Side-chain changes in a nanobody designed against a gammaproteobacterial toxin

The target is a toxin from Gammaproteobacteria, or possibly one domain of it. Its site is a mostly helical surface that mixes nonpolar and charged side chains.

Target sequence: MYELSEAAAKDIEQILQRSIVDFGLAQTEIYFHSLKTCLELLGENPGMGGGADDIRQGYRRFAHESHVIFYRASEQGILVVRILHKRMDANKHIEK

Starting nanobody (VHH) sequence: QVQLQESGGGLVQPGGSLRLSCAASGSTSSILLMGWYRQAPGKQRELVAAITRAGTLEYADSVKGRFTISRDNAKNTVYLQMNSLKPEDTAVYYCTAIDYRPLEQYWGQGTQVTVSS

A model of the two together, with the target as the first chain:
């Protein structure tokens, strides 16, 4: 299973709004379902991402399309901390 | 869980107008986007119009200038005002909503719009 932090939920909202502007709803729906599938897989396999201890101890990262999913393991899966564009500096956007 | 109920479909002559409504109920506080797709017999479902919670709009090229999507936030309802209707607008119109908590896409049962002489 996966859970979204408040920050990750807002990241998803902004990603989808931007995608509708840039690519239209049809492409955004494809991305939405692809993201949903990815988060479910990470929740079932918390270790499949790479380490992100350089950002914060215990964090992991997984690239999905043009974004990076930052998460930590939780009792029943993962907690998604942020979802940031690949071009963003994670150290500036992730709380410690 | 979100439930979507469309209304406002019907039979109209070419050049006429209809207004579709879609009311969302249930756990609606995290809906990001609502919109309309349509599907004519033998064709794939296609986007008609969408509106985000922030007010960003999207229209299919085939309906620009004729259709207007709007939202009543207090009622969690979106409207599709369809003007200058043409026979090629004949389809079942489906309401959809995208939610982020949980990540789900919901669909209504559809409402028939028929444009015929």

All structures and outcomes here come from prediction, not from measurement. Residues are numbered sequentially along each chain, without an antibody scheme. Each candidate is made from, and compared with, the best design so far, called the parent sequence.

For binding to the target, L32Q is predicted to be detrimental. Leucine at this CDR1 position lies against target E13 and L16, whereas glutamine keeps only E13. A polar amide is probably a poor partner for target L16.

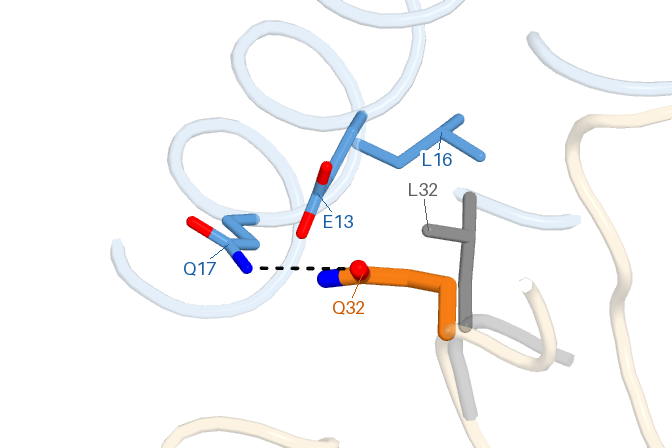
L32Q beside target E13, L16 and Q17, with the old side chain gray, the new one orange and target residues blue. Throughout, dashed lines are the polar contacts of just the one model drawn; the description keeps to bonds found in a majority of the models.

T56W gives a better predicted binder and is carried forward. In CDR2, threonine only grazes target I20 and V21, while tryptophan rests against target Q17, plausibly burying more surface. Other contacts may contribute: binder T52 and R53 gain polar links to target E13 and E6, respectively, although binder Y37 loses target E29.

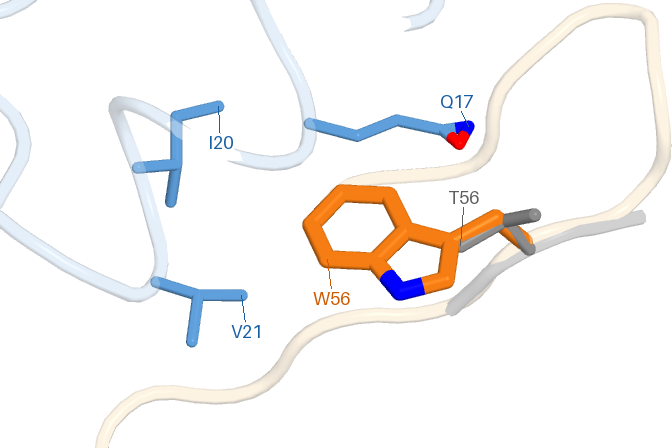
T56W with target Q17, I20 and V21, the old binder superposed on the new pose.

Once I98M is made, the modelled interaction is strengthened, and the change joins the parent sequence. This CDR3 residue keeps target F32 and exchanges target L16 for E29. The pose shifts, bringing binder L32 onto target L16 and binder L33 onto target I20 and L25. Flexible, unbranched methionine may let the surfaces settle together more closely.

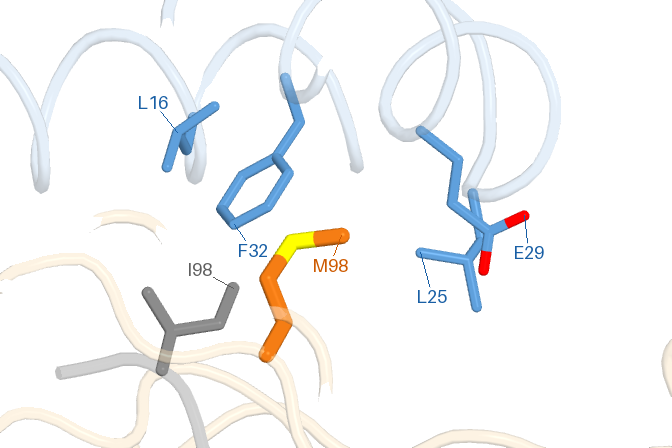
I98M with target L16, L25, E29 and F32.

Carrying the reversion W56T, the nanobody is expected to bind much like the parent sequence. Tryptophan's contact with target V21 gives way to a hydrogen bond to target Q17, and binder R53 gains a salt bridge to target E13. In this background, polar contacts apparently compensate for the ring. W56 stays.

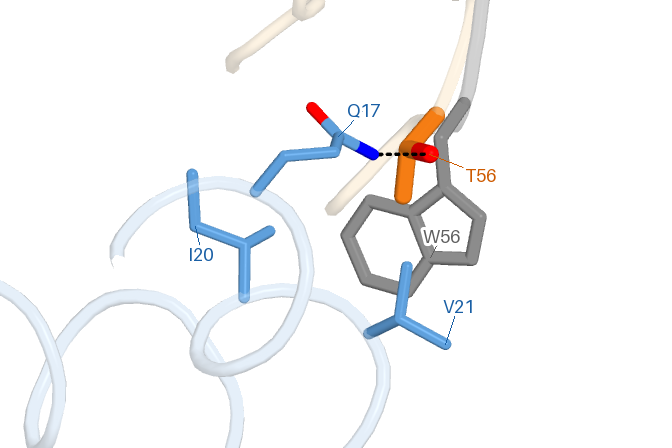
W56T with target Q17, I20 and V21.

For predicted binding, Y100K is strongly detrimental. The CDR3 tyrosine lies against target A9 and E13 and hydrogen-bonds to the latter. Lysine keeps A9 and forms a salt bridge with E13, so a matching charge seems unable to replace the broad face of the ring.

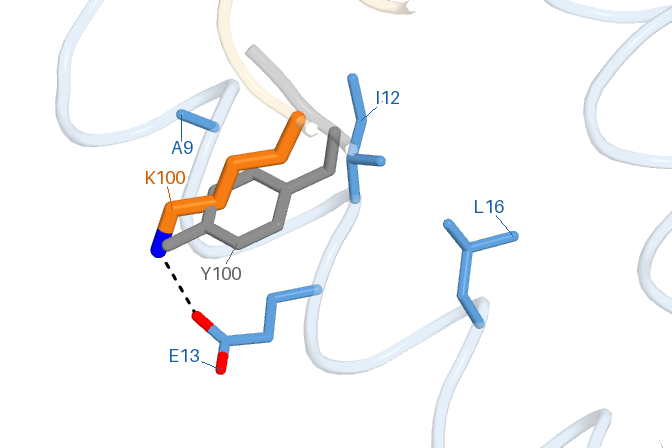
Y100K with target A9, I12, E13 and L16.

R101V brings no appreciable change in computed binding and is not retained. In CDR3, arginine touches target L4 and A9, hydrogen-bonds to the L4 backbone and pairs with target E6. Valine scarcely reaches L4 and A9. The contacts do not explain why this loss is tolerated.

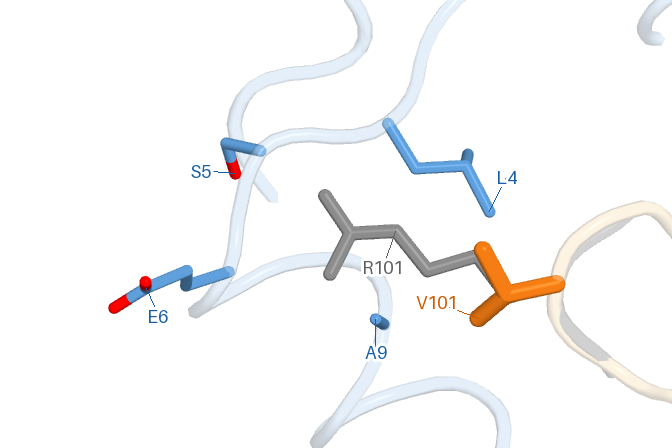
R101V with target L4, S5, E6 and A9.

Once Y100F is made, the predicted interaction is preserved. Phenylalanine loses the hydrogen bond to target E13 but still covers target A9 and E13. Together with the lysine result, this suggests that the ring matters more than the hydroxyl. The parent sequence keeps Y100.

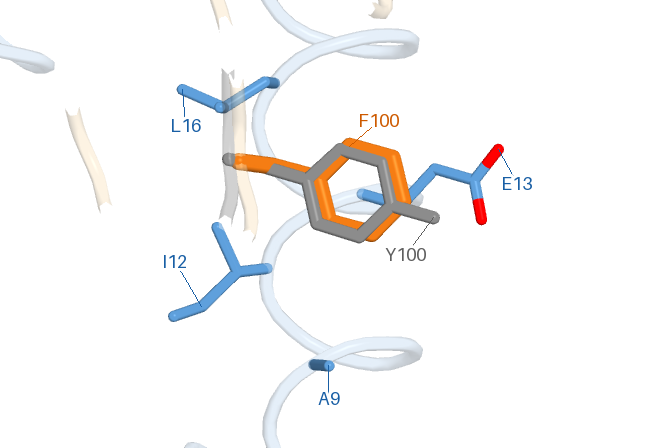
Y100F with target A9, I12, E13 and L16.

Carrying L33Q, the candidate is expected to bind more weakly than the parent sequence. The CDR1 leucine meets target I20 and L25, and glutamine meets only L25. The I20 contact also disappears in neutral candidates, so the likelier cost is placing an amide against a nonpolar patch.

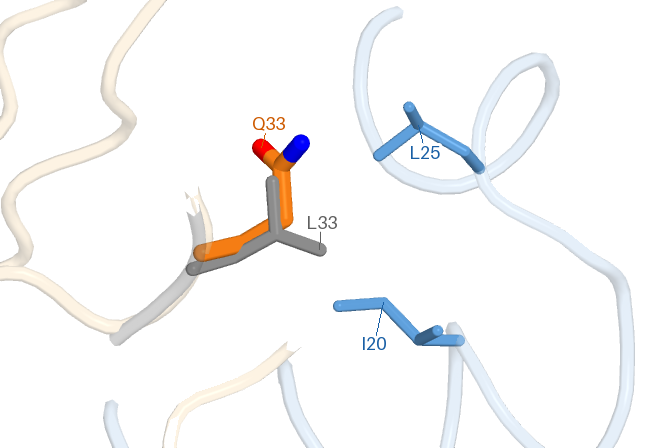
L33Q with target I20 and L25.

For binding, A54T is computed to be neutral and is not adopted. Both residues only brush target Q17 from CDR2, consistent with a peripheral position where a small addition matters little.

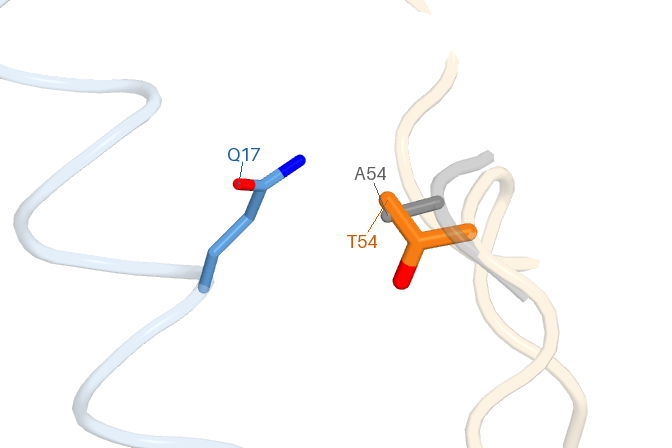
A54T with target Q17.

L32G, Y100H and L103N together give a far worse predicted binder. In the parent sequence, binder L32 contacts target L16 and I20, and binder Y100 contacts target A9 and E13. L103, in CDR3, lies against target F32, L35 and K36. The candidate cannot be placed reliably, so its contacts are unknown. Loss of nonpolar surface is a plausible cause, but no single change can be blamed.

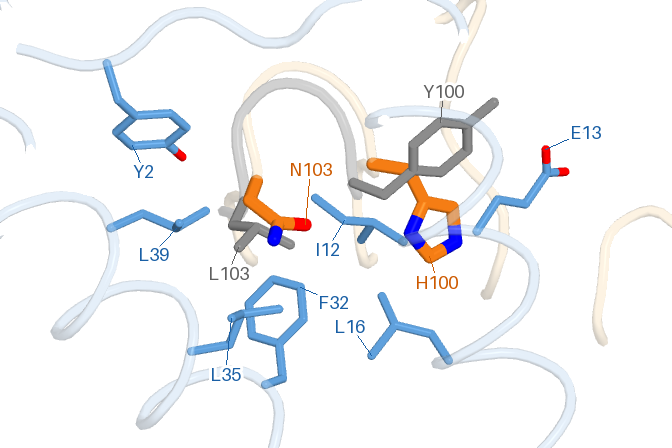
L103N and Y100H superposed on the earlier pose, with target Y2, I12, E13, L16, F32, L35 and L39.

Once E58I is made, the modelled interaction is undermined. The CDR2 glutamate touches target G24 and hydrogen-bonds to the backbone of target L25. Isoleucine contacts L25, but its side chain cannot make that bond, which may leave a backbone group without a partner.

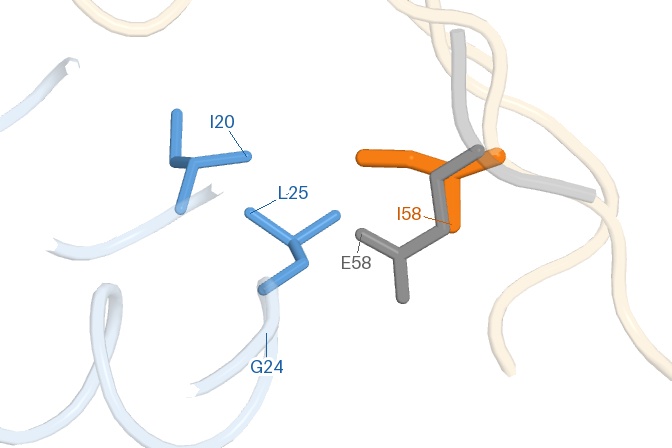
E58I with target I20, G24 and L25.

Carrying L103Y, the nanobody is predicted to be a much weaker binder. Leucine sits among target F32, L35 and K36, with a backbone hydrogen bond to target Y2. No dependable arrangement emerges with tyrosine, whose larger, rigid ring and polar tip may not fit this space.

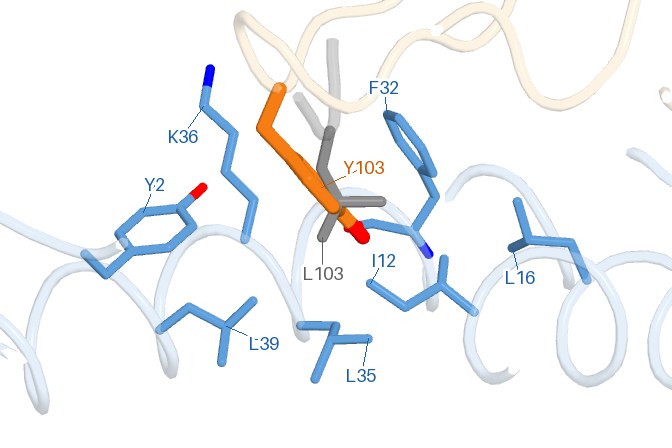
L103Y with target Y2, I12, L16, F32, L35, K36 and L39.

For predicted binding, L32I is neutral, and leucine stays. Contacts with target L16 and I20 become contacts with target E13, L16 and Q17. Unlike glutamine, isoleucine keeps a nonpolar surface against L16, which may be why it is tolerated.

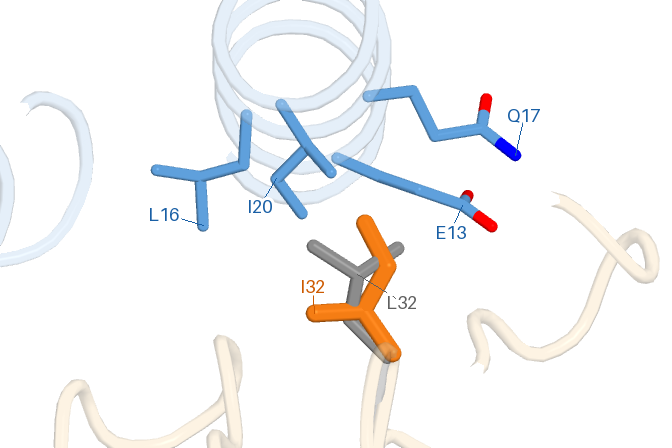
L32I with target E13, L16, Q17 and I20.

L32F, D99Y and Q105R together give a better predicted binder, which becomes the parent sequence. Binder F32 retains target L16 and I20 and adds Q17. In CDR3, position 99 makes only glancing contact with target F32 before and after, while R105 replaces hydrogen bonds to target E29 and H33 with a salt bridge to E29. Binder W56 gains target L25 and binder L103 gains target I12, while binder L33 loses its contacts. Broader packing and charge pairing could both help, but their contributions are not separated.

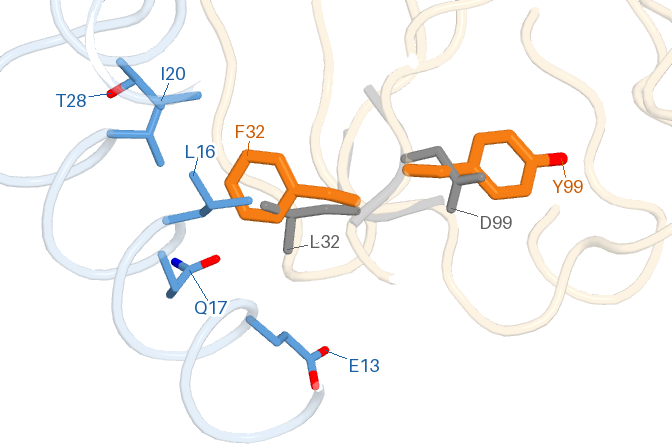
L32F and D99Y with target E13, L16, Q17, I20 and T28.

Once P102A is made, the computed interaction is weakened. Proline hardly contacts target Y2 and L4, and alanine gains a backbone hydrogen bond to target K36. However, its CDR3 neighbours R101 and L103 lose their hydrogen bonds to target L4 and Y2, respectively. Proline probably helps by shaping the loop.

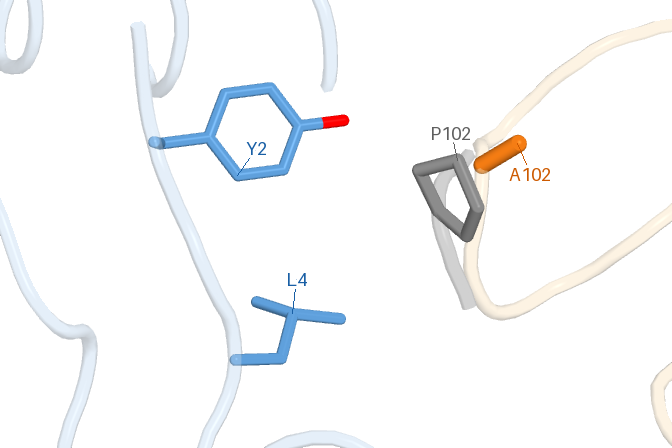
P102A with target Y2 and L4.

Carrying T52N, A54G and R105M, the candidate is expected to bind about as well as the parent sequence, which is kept. In CDR2, N52 trades contact with target I20 for a hydrogen bond to target Q17, and G54 loses a marginal contact with Q17. Binder M105 gives up the salt bridge to target E29, while binder L33 regains target L25. The effects may cancel, or each may be small.

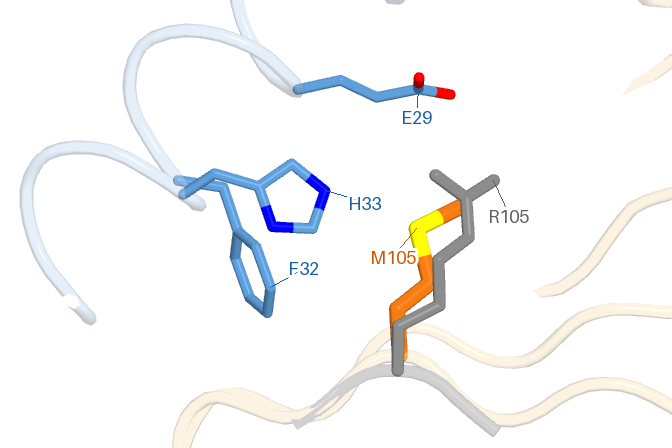
R105M with target E29, F32 and H33.

For binding to the target, R105K is predicted to be neutral, and arginine stays. Lysine keeps the salt bridge to target E29, suggesting that either positive group serves.

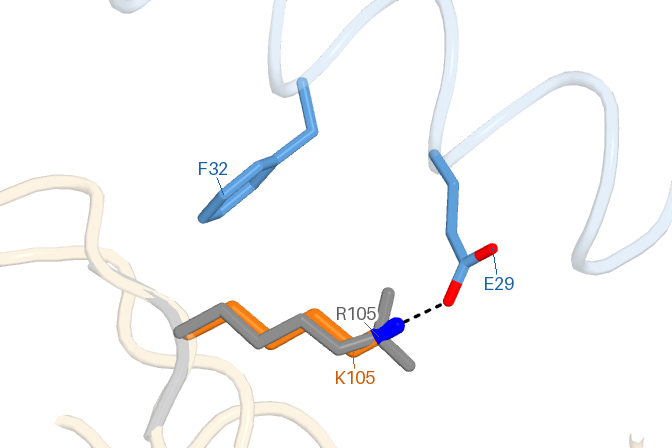
R105K with target E29 and F32.

The best design overall carries L32F, T56W, I98M, D99Y and Q105R. It is predicted to bind far better than the starting nanobody, and its interface is modelled with confidence.

Final sequence: QVQLQESGGGLVQPGGSLRLSCAASGSTSSIFLMGWYRQAPGKQRELVAAITRAGWLEYADSVKGRFTISRDNAKNTVYLQMNSLKPEDTAVYYCTAMYYRPLERYWGQGTQVTVSS

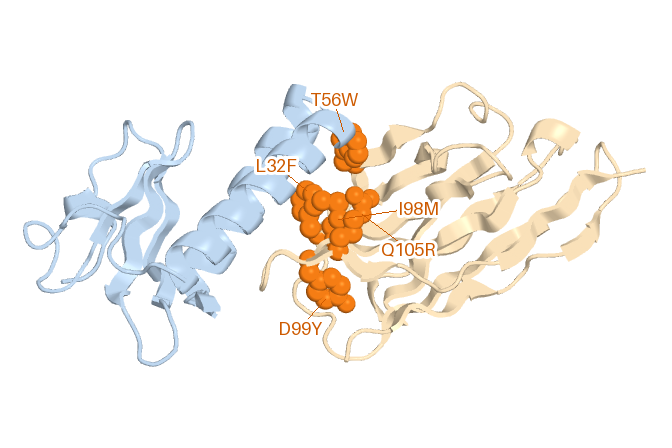
The whole final complex, with the target pale blue, the binder pale orange and side chains that differ from the start as orange spheres.

The predictions favor an interface built around CDR3. They call for leucine at binder position 103, among target I12, F32, L35 and K36, and for tyrosine or phenylalanine at 100, over target A9 and E13. Methionine is preferred to isoleucine at 98, beside target E29 and F32, and proline to alanine at 102. Outside CDR3, they favor a nonpolar side chain at binder position 32 against target L16, and glutamate at 58 to reach the backbone of target L25. Binder W56 covers target I20, V21, G24 and L25, though its benefit depends on the background. Arginine or lysine at 105 complements target E29 without being shown to be essential, and binder positions 54 and 101 tolerate the changes tried.

The predictions disfavor glutamine at binder positions 32 and 33, lysine in place of the ring at 100, tyrosine in place of leucine at 103, and trading the hydrogen bond at 58 for a purely nonpolar contact.